Client: A tryptophan stands out on a helix at this site of the target, a nucleotidyltransferase domain-containing protein from Alphaproteobacteria.

The target sequence is: MTISDADLSAMSATLVETIHPERIILFGSLARGTANEDSDIDLLVVVDEGFQERSRWRELLKIRKLLAPFPMPKDILLYSRDEVARWQHSANHIITHALREGRPLYERH

The starting minibinder, 81 residues long, is: SKEEIIEKYLKEAAELEKELADYLKKNPRLLEYAMGGFFENEPHDKILEIADEIFKIDPAKAQEYEKERLKFLKELRERFR

Folding the sequences together gives this model.
Amino acid sequence: MTISDADLSAMSATLVETIHPERIILFGSLARGTANEDSDIDLLVVVDEGFQERSRWRELLKIRKLLAPFPMPKDILLYSRDEVARWQHSANHIITHALREGRPLYERH
Amino acid sequence: SKEEIIEKYLKEAAELEKELADYLKKNPRLLEYAMGGFFENEPHDKILEIADEIFKIDPAKAQEYEKERLKFLKELRERFR
Repeated sequence: MTISDADLSAMSATLVETIHPERIILFGSLARGTANEDSDIDLLVVVDEGFQERSRWRELLKIRKLLAPFPMPKDILLYSRDEVARWQHSANHIITHALREGRPLYERH
Repeated sequence: SKEEIIEKYLKEAAELEKELADYLKKNPRLLEYAMGGFFENEPHDKILEIADEIFKIDPAKAQEYEKERLKFLKELRERFR
């Protein structure tokens, strides 16, 4: 069974409404087209502001609660635009893999 | 007292951190999710909730805990490079 585009769109819309991300990128097996029924949904959520003056963990809890109505297993990464810029040229960083192989679900213009 | 409540949360978190660390040693790809995300893992979920409860009582203490935890995870990651 594959996760539908409608499910992904609904998850994306839910996050956009509250988190106001710059981007949401689907990566991992779903983005590669190799997913099975046991596959997790892998999302990279990119936000404007970093976490020097606010807690990443509190934002992650907010995201977890927002996505709780969606029953599929979820692995979520939350990074700021500046953090993504810092890691995007690293060959082995998970952010680099997500950006290279991922499919954008949402991008703010 | 607030100090006693926070101490109990930190002791509970420490037990969960030991369990999570053992799991991360066996699953090092998940270290980035432990540092910058969440994944399907009950000890990790409970740690995030405990951190939020501490924040509600004393935000400075919660920030101290978050920084110490991140330092520990970064040190663990260095062992798997």

Consultant: That is Trp57, on the same helix as the target's Arg58 and Arg64. Every structure here is a model, and every binding outcome is predicted from those models rather than measured.

Client: What happens with F39L, E49R and R69P?

Consultant: The binder's Phe39 grazes target Lys74 and Asp75, Glu49 forms a salt bridge with target Arg64, and Arg69 rests against target Trp57. Predicted affinity falls sharply, and no reliable pose emerges. Charge repulsion and a proline within a helix could both contribute.

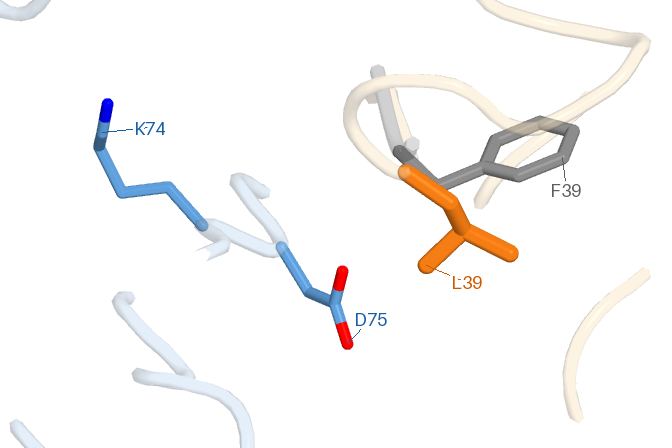
F39L beside target Lys74 and Asp75, with the old side chain gray, the new one orange and target residues blue. Dashes in these pictures mark polar contacts in a single prediction; a bond that most other predictions lack is treated as absent in the text.

Client: And D45Q, F55T and E66I?

Consultant: Asp45 pairs with target Arg64, Phe55 lies against target Arg58, and Glu66 hydrogen-bonds to target Ser55 while touching Trp57. This mutant is expected to be a much weaker binder. Its placement is uncertain, perhaps because several contacts go at once.

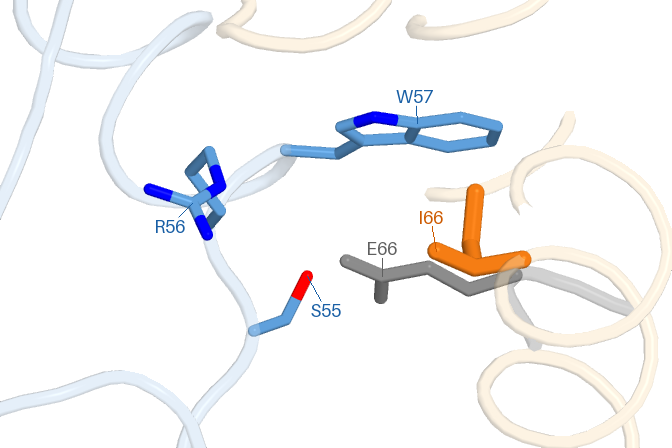
E66I overlaid on the earlier pose, near target Ser55, Arg56 and Trp57.

Client: What about D52M alone?

Consultant: Asp52, in binder helix 3, makes a salt bridge with target Arg58 and touches Leu61. The modelled interface deteriorates severely, leaving no dependable pose. Methionine is uncharged, so the ion pair probably matters.

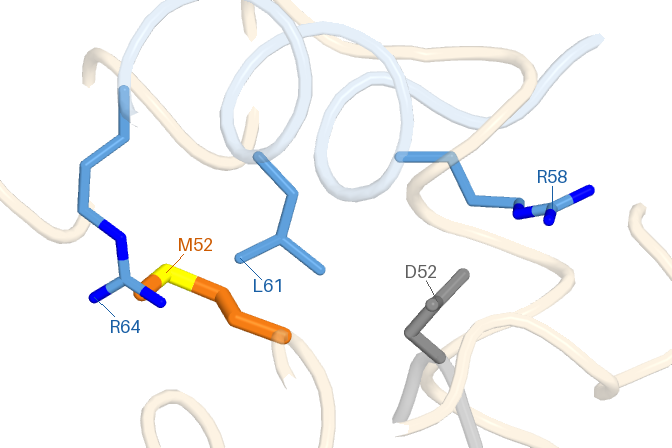
D52M overlaid on the earlier pose, near target Arg58, Leu61 and Arg64.

Client: How about F38V with F39L and R69P?

Consultant: Phe38, in the binder's loop, nestles among target Leu60, Ile63, Arg64 and Ile76, bonding backbone to backbone with the last. Phe39 and Arg69 sit as before. The combination is predicted to impair binding greatly. No convincing complex forms; valine may underfill the hydrophobic patch, though its effect is not isolated.

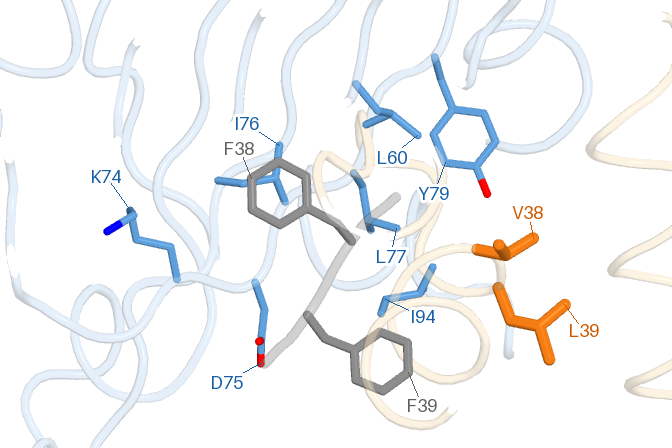
F38V and F39L overlaid on the earlier pose, near target Leu60, Lys74, Asp75 and Ile76.

Client: What does G37E do?

Consultant: Gly37, in the same loop, lightly touches target Leu60, Ile76 and Leu77. Predicted affinity falls steeply, with no settled pose. A charged side chain probably fits poorly against these hydrophobic residues, or the loop may need glycine's flexibility.

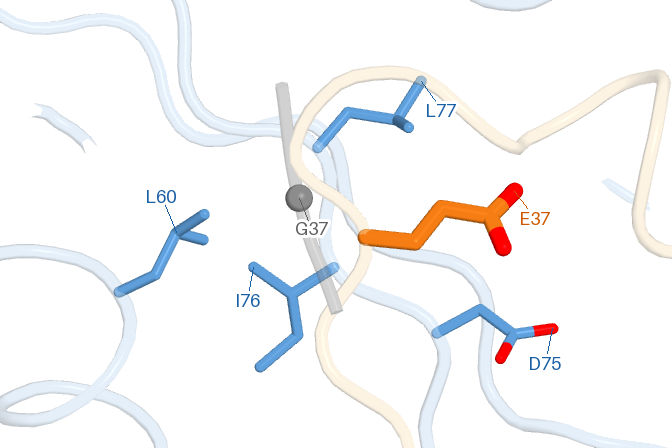
G37E beside target Leu60, Ile76 and Leu77.

Client: And E40N, L48R and D52Y together?

Consultant: Glu40 touches target Pro73 and hydrogen-bonds to the Lys74 backbone, Leu48 leans on target Trp57, and Asp52 pairs with target Arg58. A far weaker binder is expected, and it cannot be placed reliably. Losing Asp52 may suffice, judging by D52M.

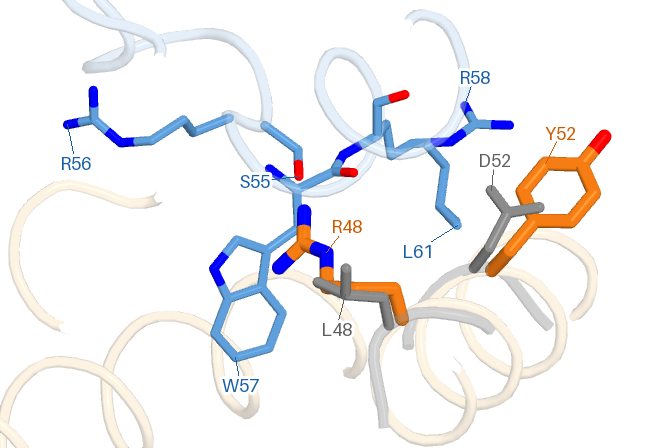
L48R and D52Y overlaid on the earlier pose, near target Trp57, Arg58 and Leu61.

Client: What about G36A?

Consultant: Gly36, in binder helix 2, shares a backbone hydrogen bond with target Leu78. The modelled interface improves, making this mutant the running best. Alanine keeps that bond and reaches target Arg56 and Tyr79, while binder Met35 gains a backbone hydrogen bond to target Trp57. The methyl group plausibly fills a small gap and steadies the helix.

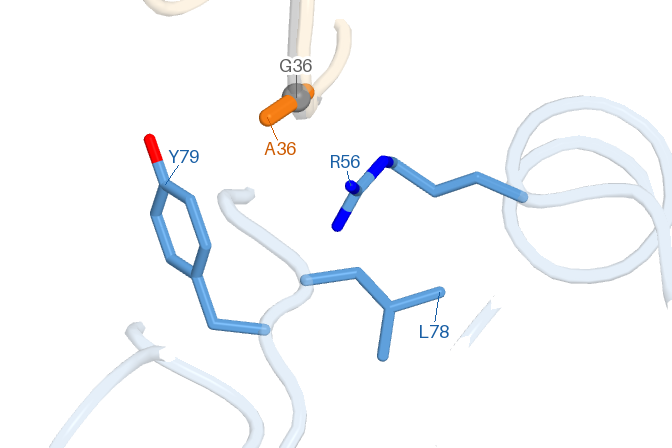
G36A beside target Arg56, Leu78 and Tyr79.

Client: With Ala36 kept, how does Y65M fare?

Consultant: Tyr65, in binder helix 4, only brushes target Trp57 in the running best. Predicted affinity falls a long way, and the pose becomes uncertain. So light a contact does not explain the loss.

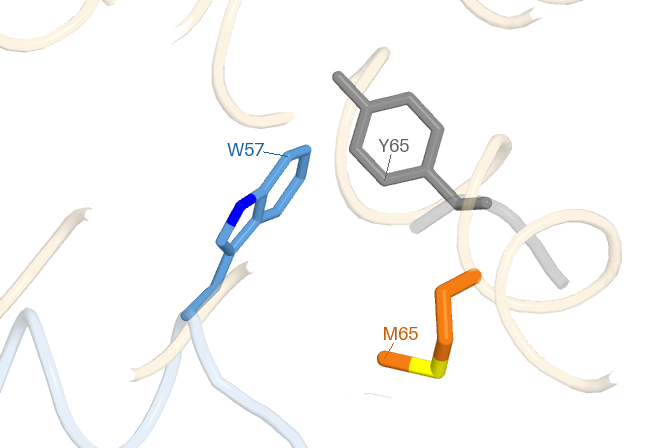
Y65M overlaid on the earlier pose, near target Trp57.

Client: And F39L by itself?

Consultant: Phe39 still just grazes target Lys74 and Asp75. The change is predicted to impair binding severely, with no trustworthy pose. The contacts offer little explanation, though the ring might shape the loop. This change could also have been enough to undermine both earlier mutants containing it.

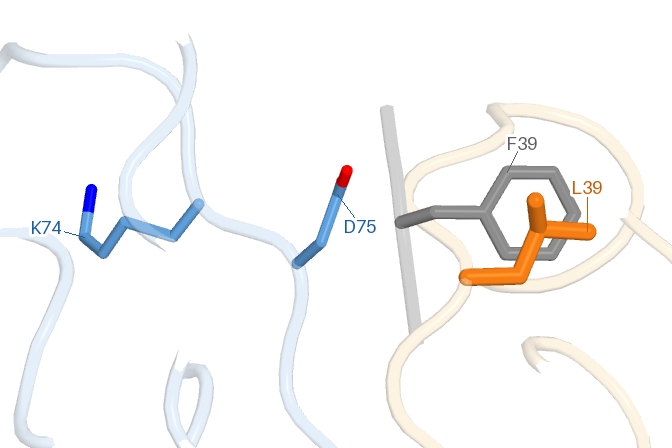
F39L overlaid on the earlier pose, near target Lys74 and Asp75.

Client: What follows from Y33Q, F38H and D52T?

Consultant: Tyr33 hydrogen-bonds to target Asp42 and lies against Asp75, Ile76, Leu77 and Ile94. Binder Phe38 occupies the hydrophobic patch, and Asp52 holds its salt bridge. The modelled interface deteriorates drastically. No clear arrangement remains, plausibly because hydrophobic packing and charge pairing suffer together.

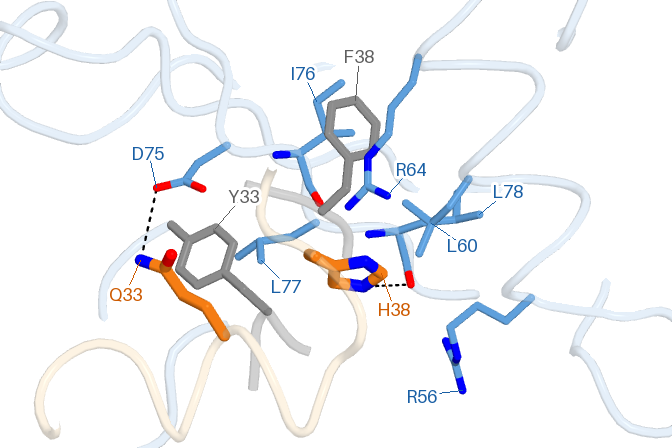
F38H and Y33Q beside target Leu60, Arg64, Asp75, Ile76 and Leu77.

Client: How about A36E, F55D and Q63N?

Consultant: Ala36 sits against target Arg56 and Tyr79, Phe55 meets target Arg58, and Gln63 has no consistent partner. This mutant is expected to bind far more weakly and lacks a reliable pose. Glutamate may be too large at 36, and aspartate may not replace the ring's packing at 55.

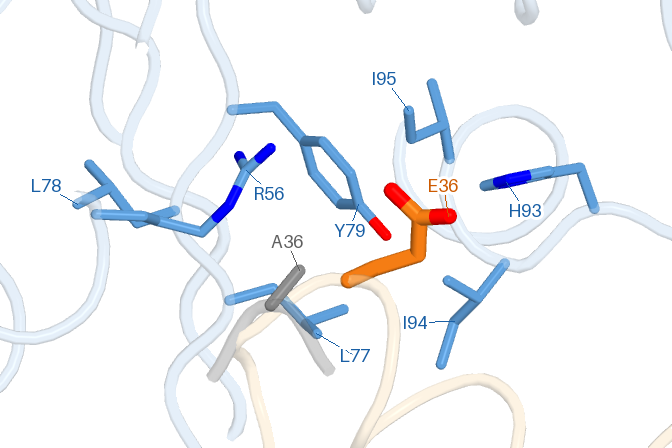
A36E overlaid on the earlier pose, near target Arg56, Leu78 and Tyr79.

Client: What does E66Y do?

Consultant: Glu66, in binder helix 4, now hydrogen-bonds to target Ser55 and the backbone of Arg56 and Trp57. Predicted affinity falls sharply. The binder adopts a different pose, with tyrosine against target Arg56, Trp57 and Leu60. That packing apparently cannot replace the carboxylate's hydrogen bonds, which fits the mutant containing E66I too.

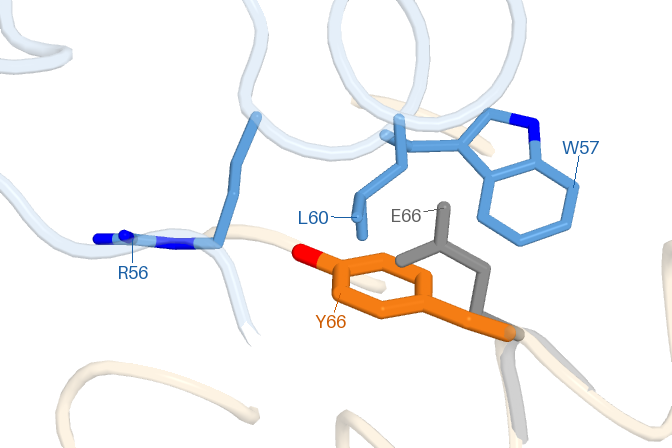
E66Y near target Arg56, Trp57 and Leu60, with the old binder overlaid on the new pose.

Client: And L30Y?

Consultant: Leu30, in binder helix 2, makes no lasting contact with the target. The change is predicted to improve binding and joins the running best. Tyrosine skims target Asp40 and Asp75. Its hydroxyl may suit that polar edge, but such faint contacts leave the reason unclear.

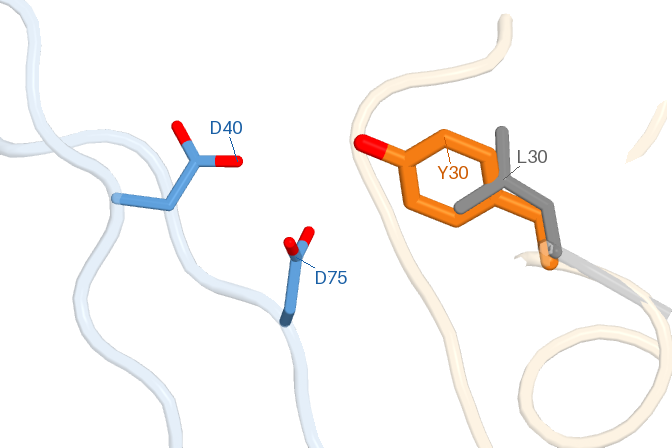
L30Y beside target Asp40 and Asp75.

Client: What about E12K, M35I and A51I?

Consultant: Glu12 has no regular target contact, Met35 by now only brushes target Arg56 and Trp57, and Ala51 touches that tryptophan. Predicted affinity rises, and all three changes carry forward. Binder Ile51 lies against target Trp57, to which Ala34 and Ile35 make backbone hydrogen bonds. Binder Glu32 gains packing against target Tyr79, and Phe55 replaces Glu66 in packing against target Ser55. A snugger fit around the tryptophan may be responsible, but no single change can take the credit.

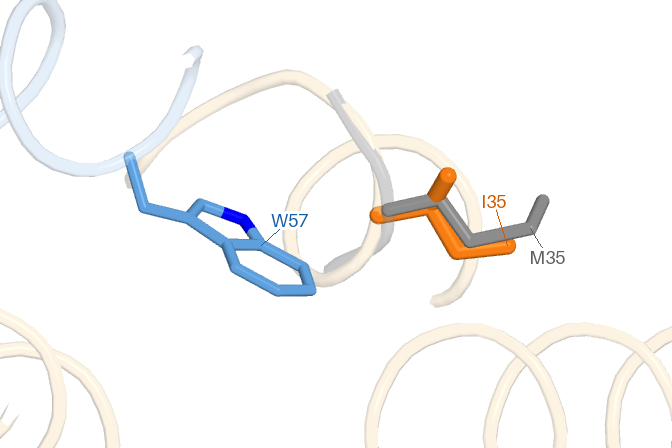
M35I beside target Trp57.

Client: How do E32Y, G37L and F39H fare?

Consultant: Glu32 hydrogen-bonds to target Tyr79 and touches Ile94, while binder Gly37 and Phe39 skim the target's strand. The modelled interface deteriorates greatly, with no credible pose. Both loop positions have already proved sensitive, so this says little about Glu32.

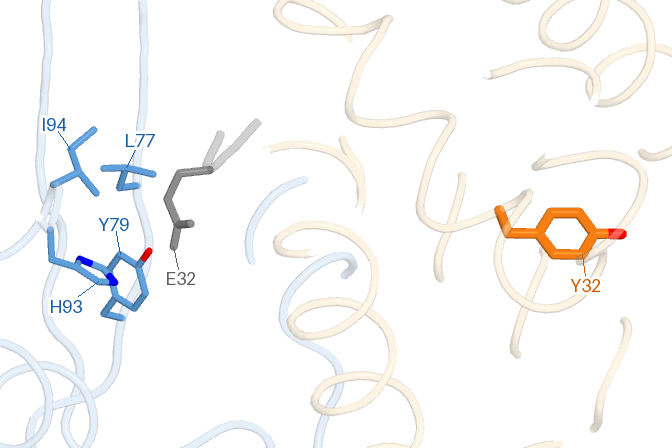
E32Y overlaid on the earlier pose, near target Tyr79, His93 and Ile94.

Client: And I51F?

Consultant: Ile51, in binder helix 3, rests against target Trp57. The mutant is expected to be a weaker binder, so isoleucine stays. Phenylalanine reaches target Trp57, Arg58 and Leu61, and some contacts appear elsewhere, but binder Ala34 and Ile35 lose their backbone bonds to the tryptophan. The larger ring may disturb the fit around it.

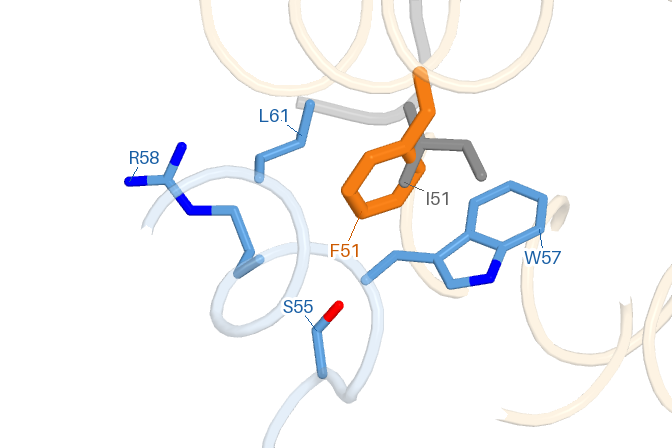
I51F beside target Trp57, Arg58 and Leu61.

Client: Which design is best overall?

Consultant: The one carrying E12K, L30Y, M35I, G36A and A51I. Its interface is modelled with confidence, and its predicted affinity is far above that of the starting design.

Its sequence is: SKEEIIEKYLKKAAELEKELADYLKKNPRYLEYAIAGFFENEPHDKILEIIDEIFKIDPAKAQEYEKERLKFLKELRERFR

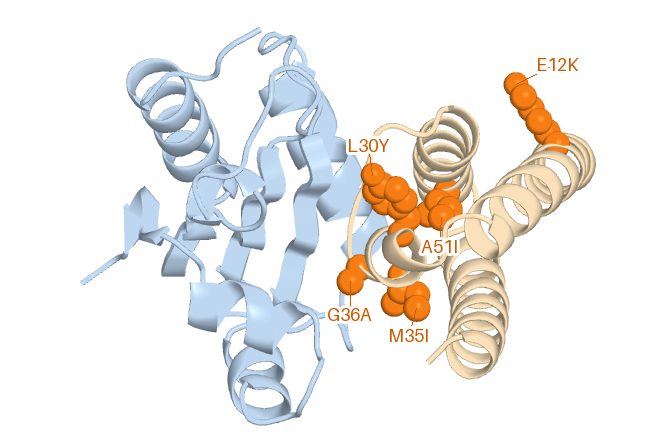
The whole final complex, with the target pale blue, the binder pale orange and side chains that differ from the start as orange spheres.

Client: So what does this target want from a binder?

Consultant: The predictions favor surrounding target Trp57 with binder Leu48, Ile51, Glu66, Arg69, Leu70 and Leu73, plus backbone hydrogen bonds from positions 34 and 35. They favor acidic side chains at 52 for target Arg58, at 66 for target Ser55 and, less certainly, at 45 and 49 for target Arg64.

Along the target's strand, binder Tyr33 and Phe38 supply aromatic packing, flanked by hydrogen bonds from Glu32 and Glu40, though none of these is tested alone. The models prefer alanine at binder position 36, glycine at 37 and tyrosine at 30. They argue against removing the acids, putting bulk at 37, enlarging Ile51 to phenylalanine, or assuming that Phe39 and Tyr65 are free to change because they hardly touch the target.